Antibody mutations against an Aerococcus helix-turn-helix transcriptional regulator

Target sequence: MDHLSNLISMNKYYMIRLFSEAFSASPIDYLIKVRIDKTKQLLKATNFSISHVGKLVGFGSASYFSKMFKRLNGISPSQYRKEHSQDNKGNN

Starting antibody Fv, numbered sequentially along each chain: VH: EVQLVESGGGLVRPGRSLRLSCTVSGFTFSNFNMSWVRQAPGKGLEWISFIRSKTYLETKEYAASVKGRFTISRDDSKNIAYLQMNSLKTEDTAVYYCTRVSFLIKPSGVDYWSDVWGQGTTVTVSS VL: DIQMTQSPSSLSASVGDRVTITCRTSQDIERGLAWYQQKPGKAPKLLIFDASKLHTGVPSRFSGSGSGTVFTLTISSLQPEDFAAYYCQQDYEFPLTFGQGTRLEIK

Computed backbone of the complex, before any changes:
Amino acid sequence: MDHLSNLISMNKYYMIRLFSEAFSASPIDYLIKVRIDKTKQLLKATNFSISHVGKLVGFGSASYFSKMFKRLNGISPSQYRKEHSQDNKGNN
Amino acid sequence: EVQLVESGGGLVRPGRSLRLSCTVSGFTFSNFNMSWVRQAPGKGLEWISFIRSKTYLETKEYAASVKGRFTISRDDSKNIAYLQMNSLKTEDTAVYYCTRVSFLIKPSGVDYWSDVWGQGTTVTVSS
Amino acid sequence: DIQMTQSPSSLSASVGDRVTITCRTSQDIERGLAWYQQKPGKAPKLLIFDASKLHTGVPSRFSGSGSGTVFTLTISSLQPEDFAAYYCQQDYEFPLTFGQGTRLEIK
């Protein structure tokens, strides 16, 4: 638990830093892609609320986070957790 | 040069199956969403299916007219998208286009559009 | 499903004319609309996305406008190569429906 919370904070810091260092490549698409990837990891590995996960990865609104996640991935954050919390085939 | 090439069309009887392939080149296929659009003779365009990239879980969407009968899929290692068409009907007679789908993420949501089209492959369902 | 209705269904116009094609939607789609051109015997190609943004390589005589439920495609000075069918498509929600098309004949 403490390891995961520290990793989340460090990854947010790394995402901001990677964006600043590589912003010439595709800043908005890259940032959102990184946030979505981290969201998926947290949904599989923790029991944090959907709202809390969105906030931890840098989304300012739980409503926007859920809408964006579903639009991009085709399923809701909660559905993703339900389908992947017992299935380890999706690791890597 | 970006290219999409459809294949696998032909003449089939109602109730039979057919598999269409869309071979892509000139871009990193695994990064893009893909779609199938069909056009019946003398008619307009009909969107029928959509598959997301691996980053977006390869989830699929279907038009009601084909849902349950058609299956979209992709093989990123081969640079091929597929459309498996089962229980074909005469109203499935059309030119079938595969498309590359670009997207734009905005504060309001996500826009999708087909920025590259293949030349199409013809499917005729006739007794 | 979001229904897309184009008007007119067909029209004839002369080279140099200003042509306007309208796409009406059954619900508010914000700016989630694209326009495609299809020449006879060929695959469609993208003209406009996000209601008004020109795709790379599309001549500046093409423009798109509108938001909500009414959208227009305008050709400011019709050229002989603009003889084609034109389709709108919404991307606000699945299924990603097309309009029925508008056939433009050059006369």

All structures and binding effects here are computed predictions, not measurements.

1. What happens when heavy L57F is paired with light F94D? In the starting design, our baseline, heavy L57 in CDR-H2 rests against target K40, N73, I75 and Y80, while light F94 in CDR-L3 grazes target R71. Result: Predicted affinity decreases. Light D94 forms a salt bridge with R71, but heavy F57 loses I75. The ring may fit less well than leucine, though either mutation could be responsible.

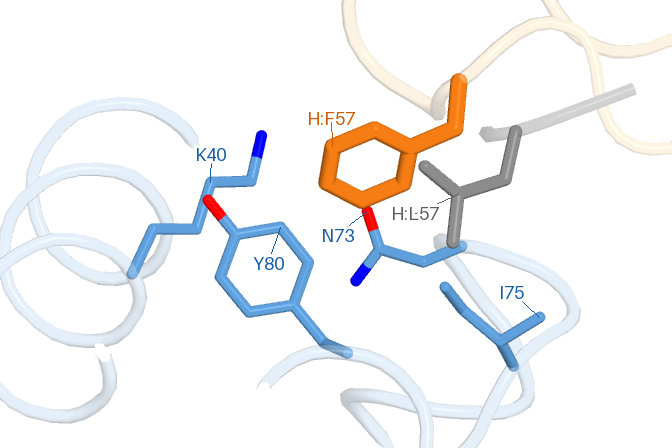
Heavy L57F beside target K40, N73, I75 and Y80, with the old side chain gray, the new one orange and target residues blue. In every panel, a dashed line is a polar contact in that particular model; the text follows the consensus of the predictions, so the two can differ.

2. How do heavy R52Y, T59Y and F103Y fare together? In CDR-H2, R52 hydrogen-bonds to the backbone of target R71 and L72, and T59 to that of N73. F103 in CDR-H3 contacts target L72. Result: The mutant is predicted to destabilize the complex severely. No reliable binding mode emerges, perhaps because bulky rings cannot reproduce those backbone bonds.

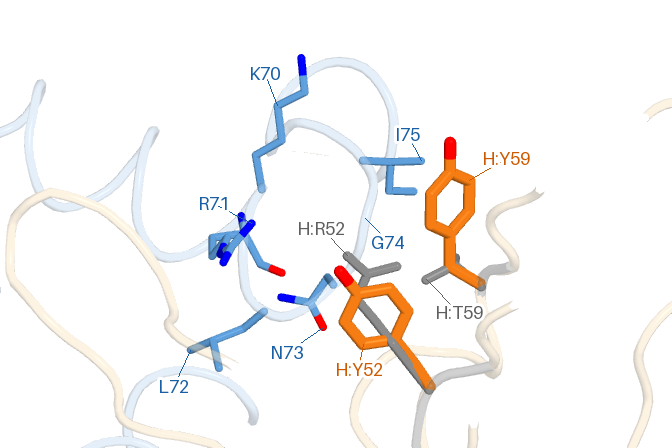
Heavy R52Y and T59Y, superimposed on the baseline pose, near target R71, L72 and N73.

3. What does heavy L57G do? It removes the side chain lying against target K40, N73, I75 and Y80. Result: The mutation is expected to reduce affinity. Glycine keeps no lasting contact, suggesting that leucine contributes by covering this largely nonpolar patch.

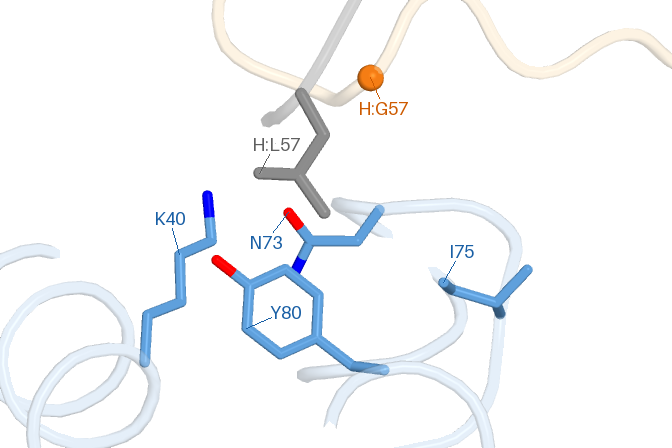
Heavy L57G with target K40, N73, I75 and Y80.

4. What is the effect of heavy S108E and V110D with light Y92E? In CDR-H3, S108 brushes target K67, and V110 sits against target M68, R71 and L72. The backbones of heavy V110 and light Y92 (CDR-L3) both hydrogen-bond to R71. Result: Predicted affinity decreases sharply, and the antibody cannot be placed with confidence. Despite the positive charges nearby, burying aspartate against M68 and L72 is probably costly, although its effect is not isolated.

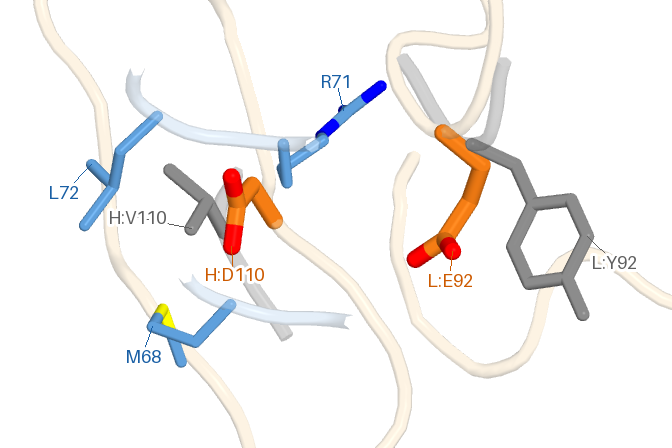
Heavy V110D and light Y92E, overlaid on the baseline pose, with target M68, R71 and L72.

5. How does heavy G109D compare? This CDR-H3 glycine only skims target M68. Result: The mutation is predicted to be tolerated, with no clear gain, and is not kept. D109 forms a salt bridge with target R71, whose benefit may be offset by the cost of stripping water from the charges.

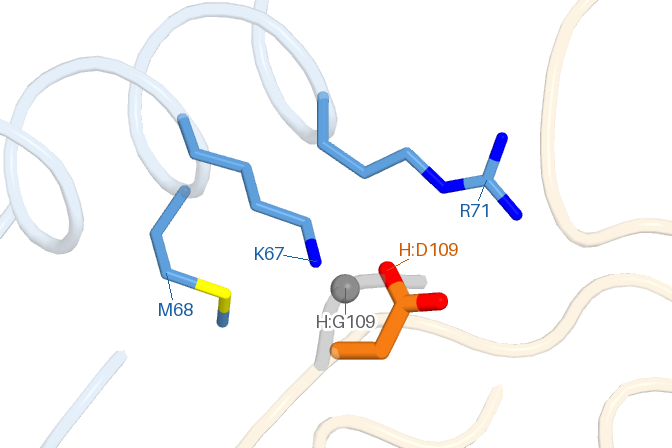
Heavy G109D near target K67, M68 and R71.

6. What about heavy K106V? The CDR-H3 lysine makes glancing contact with target Y64 and M68. Result: Predicted affinity is essentially unchanged, and the baseline stays. V106 hydrogen-bonds to Y64 through its backbone, so the side chain itself seems to matter little.

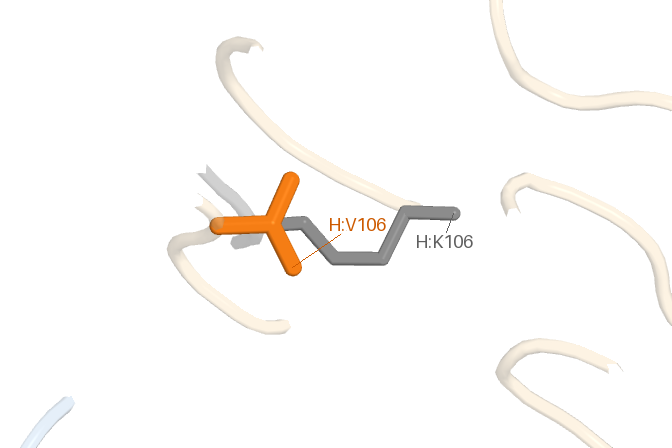
Heavy K106V, with no target residue near enough to draw.

7. What follows from heavy T55L, T59N and Y112R? T55 in CDR-H2 touches target K33, and its backbone bonds to K40. T59 bonds to the target N73 backbone, while Y112 in CDR-H3 lies against target R71 and bonds to its backbone. Result: The combination is predicted to be highly damaging. With no dependable pose, the cause is uncertain, but placing arginine beside R71 could cause repulsion.

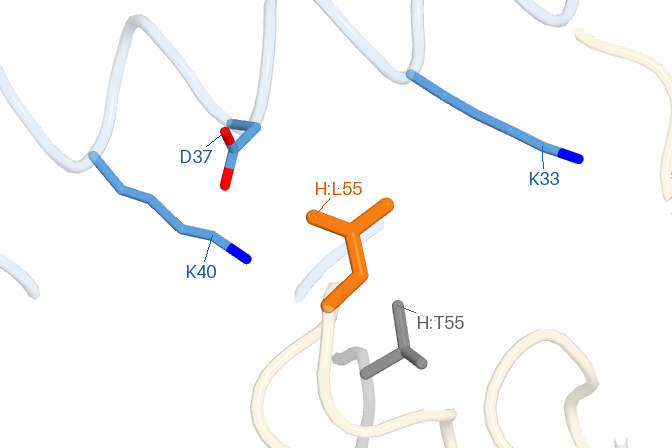
Heavy T55L beside target K33, D37 and K40.

8. Does light L96F make a difference? This CDR-L3 leucine has no consistent contact with the target. Result: The mutation is expected to enhance affinity, and the mutant becomes the baseline. F96 only grazes target R71, but light D91, already bonded to R71 through its backbone, gains a salt bridge with it. The larger ring may help position that charge pair.

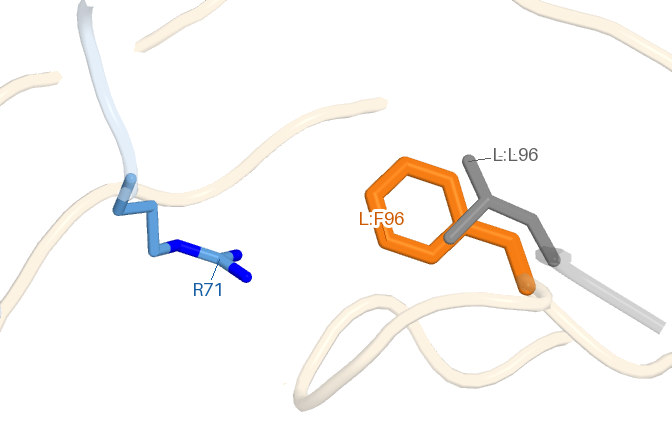
Light L96F with target R71.

9. How does heavy P107I fare? The CDR-H3 proline rests on target I28, and its backbone hydrogen-bonds to target Y64. Result: The predicted effect is neutral, so the baseline stands. Isoleucine preserves both contacts, suggesting that proline's rigid ring is dispensable.

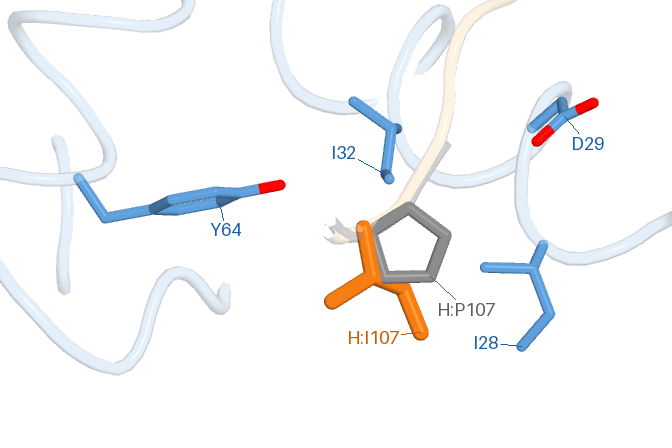
Heavy P107I among target I28, D29, I32 and Y64.

10. What does heavy R52Y do alone? The arginine contacts target N73 and hydrogen-bonds to the backbone of R71 and L72. Result: Predicted affinity decreases steeply, and no credible pose remains. Arginine can donate several hydrogen bonds to exposed carbonyls near a helix end, which tyrosine probably cannot match. This mutation alone could account for the outcome of mutant 2.

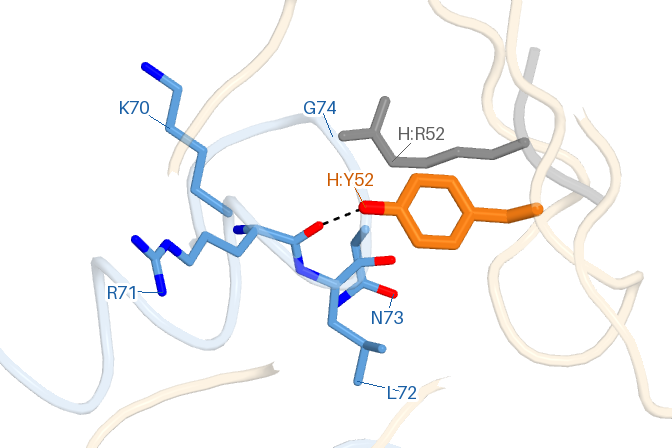
Heavy R52Y near target R71, L72 and N73.

11. What happens with heavy V110S? Valine fits against target M68, R71 and L72, with a backbone bond to R71. Result: The mutation is predicted to destabilize the complex. Serine keeps that bond and adds another to R71, but the packing disappears, the pose shifts and light D91 loses its salt bridge. Heavy T55 gains contact with target K33. Nonpolar packing appears worth more at heavy 110 than an extra hydrogen bond.

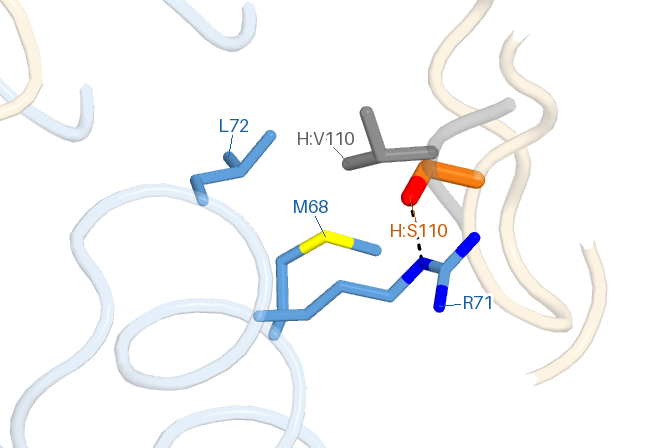
Heavy V110S with target M68, R71 and L72.

12. How do heavy R52N and Y56W behave together? R52 bonds to the backbone of target R71 and L72, and Y56 in CDR-H2 leans on target L72 and N73. Result: The pair is expected to reduce affinity greatly, and its binding mode is unresolved. Asparagine is probably too short to replace arginine's bonds, and tryptophan's part is unknown.

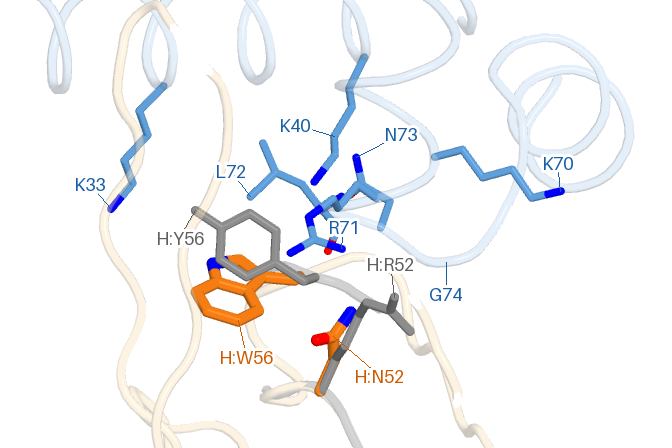
Heavy Y56W and R52N, superimposed on the baseline pose, near target R71, L72 and N73.

13. What comes of heavy Y56H, F103P and Y112I? Y56 contacts target L72 and N73, F103 now only brushes L72, and Y112 both bonds to and lies against target R71. Result: The mutant is predicted to be very damaging. H56 retains its contacts, but P103 and I112 make no stable ones, and the light D91 salt bridge is lost. Heavy L104 and P107 gain contact with target A25 and I32, respectively. A weaker hold on R71 is a likely cause, and proline may also distort CDR-H3.

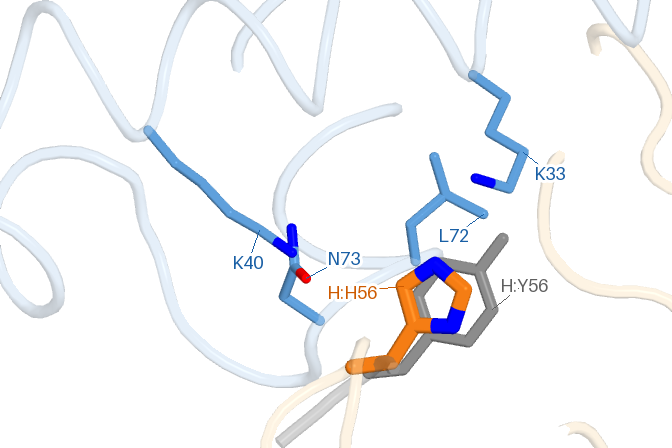
Heavy Y56H with target K33, K40, L72 and N73.

14. And heavy S108N with Y112Q? S108 now skims target Y64, while Y112 holds target R71. Result: Predicted affinity decreases. N108 still skims Y64, but Q112 scarcely reaches R71, and the light D91 salt bridge breaks, although heavy I105 gains packing and a backbone bond with target D29. Losing tyrosine is the likelier cause, since its ring and hydroxyl both engage R71.

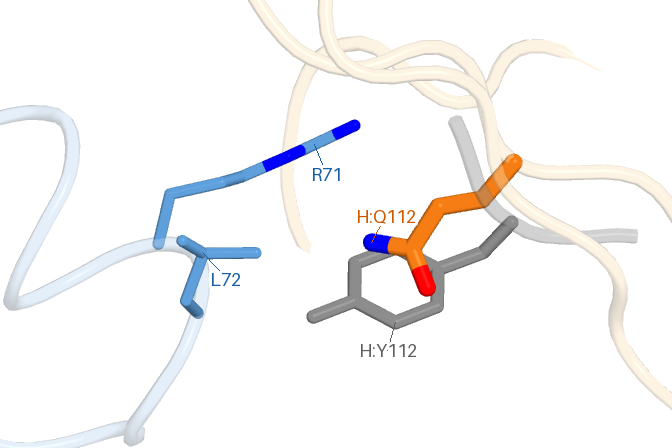
Heavy Y112Q near target R71 and L72.

15. What do heavy T55R, K106H and P107I do together? The T55 backbone bonds to target K40, and K106 grazes target D29, I32, Y64 and M68. P107 rests on target I28 and bonds to Y64. Result: The combination is predicted to be advantageous and becomes the baseline. R55 keeps the K40 bond and adds a salt bridge to target D37. H106 makes only light contacts, and I107 keeps the Y64 bond but not the I28 packing. Elsewhere, heavy F103 meets target K33, heavy L104 contacts D29, and the heavy I105 backbone bonds to D29. The new charge pair is a plausible contributor, especially as P107I alone is neutral, but it is not isolated.

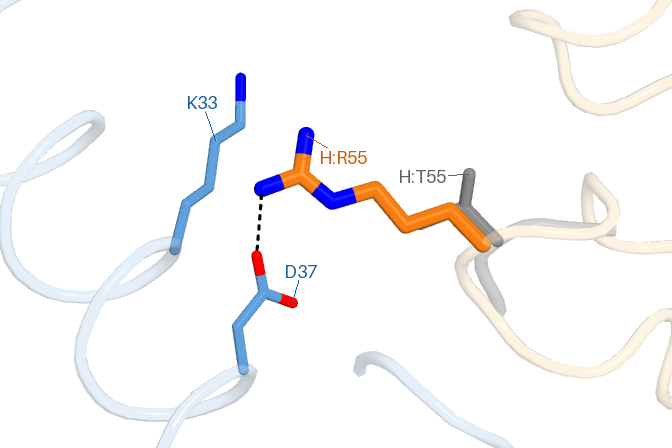
Heavy T55R beside target K33 and D37.

16. What is the effect of heavy F103M and D111T? F103 lies against target K33 and L72, while D111, also in CDR-H3, has no persistent target contact. Result: Predicted affinity increases, and both mutations enter the baseline. M103 just brushes L72 and T111 stays clear of the target, so the contacts do not explain the gain.

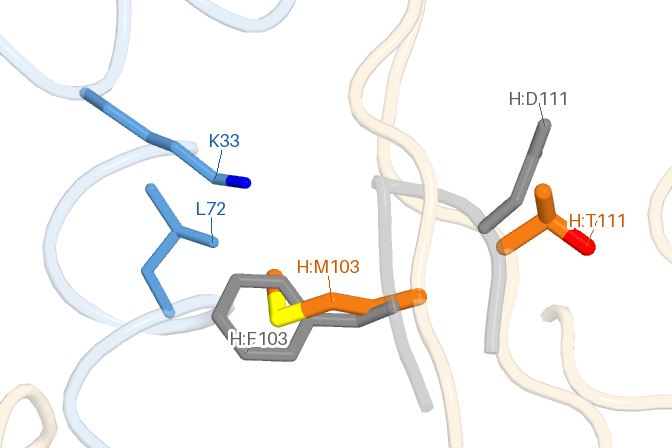
Heavy F103M and D111T with target K33 and L72.

17. How do heavy L57D and I105H fare? L57 covers target N73, I75 and Y80. I105 in CDR-H3 nestles among target D29, I32, K33, M68 and L72, with a backbone bond to D29. Result: The pair is predicted to destabilize the complex strongly. D57 trades its packing for a salt bridge with target K40. H105 adds a hydrogen bond to D29 but loses M68, and heavy L104 loses D29. Polar groups probably suit these nonpolar surfaces poorly, though the two effects cannot be separated.

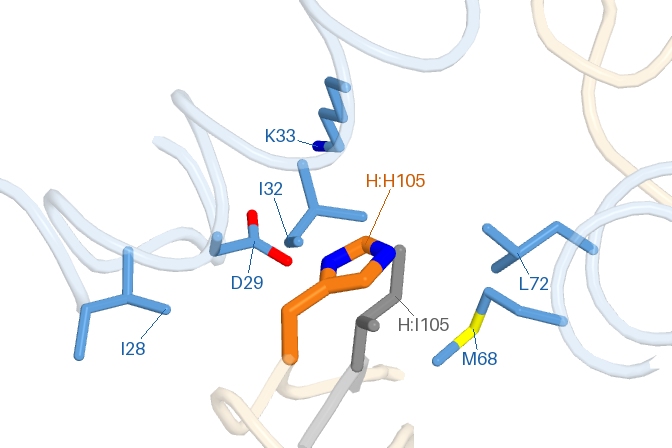
Heavy I105H among target I28, D29, I32, K33, M68 and L72.

The best design is mutant 16, which carries heavy T55R, F103M, K106H, P107I and D111T with light L96F. Its predicted affinity is far higher than the starting design's, and its interface is modelled with confidence.

Its sequence is: VH: EVQLVESGGGLVRPGRSLRLSCTVSGFTFSNFNMSWVRQAPGKGLEWISFIRSKRYLETKEYAASVKGRFTISRDDSKNIAYLQMNSLKTEDTAVYYCTRVSMLIHISGVTYWSDVWGQGTTVTVSS VL: DIQMTQSPSSLSASVGDRVTITCRTSQDIERGLAWYQQKPGKAPKLLIFDASKLHTGVPSRFSGSGSGTVFTLTISSLQPEDFAAYYCQQDYEFPFTFGQGTRLEIK

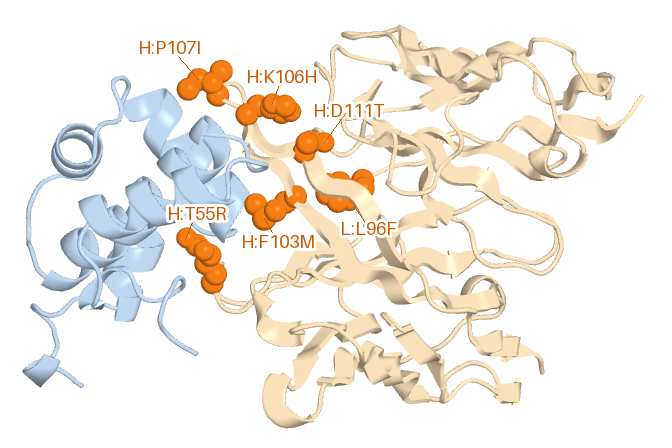
The final complex, with the target pale blue, the antibody pale orange and the mutated side chains as orange spheres.

What does this target want from a binder? The predictions favor a firm hold on target R71, L72 and N73. Heavy R52, T59 and Y112 hydrogen-bond to that stretch of backbone, and heavy Y56 rests against it. The backbones of heavy V110 and light D91 and Y92 bond to R71, while phenylalanine at light 96 appears to support a salt bridge between light D91 and R71.

Around this center, the predictions favor aliphatic side chains: heavy L57 on target I75 and Y80, heavy V110 on target M68 and L72, and heavy I105 on those two and I32. Arginine at heavy 55, facing target D37, belongs to a favorable combination, as do methionine at heavy 103 and threonine at heavy 111. Heavy 106, 107 and 109 tolerate the substitutions tried.

The predictions argue against replacing heavy R52 or Y112, changing the size of heavy L57, or trading nonpolar packing for polar contacts. A new salt bridge or hydrogen bond is no guarantee of higher predicted affinity, particularly when existing contacts are lost to make it.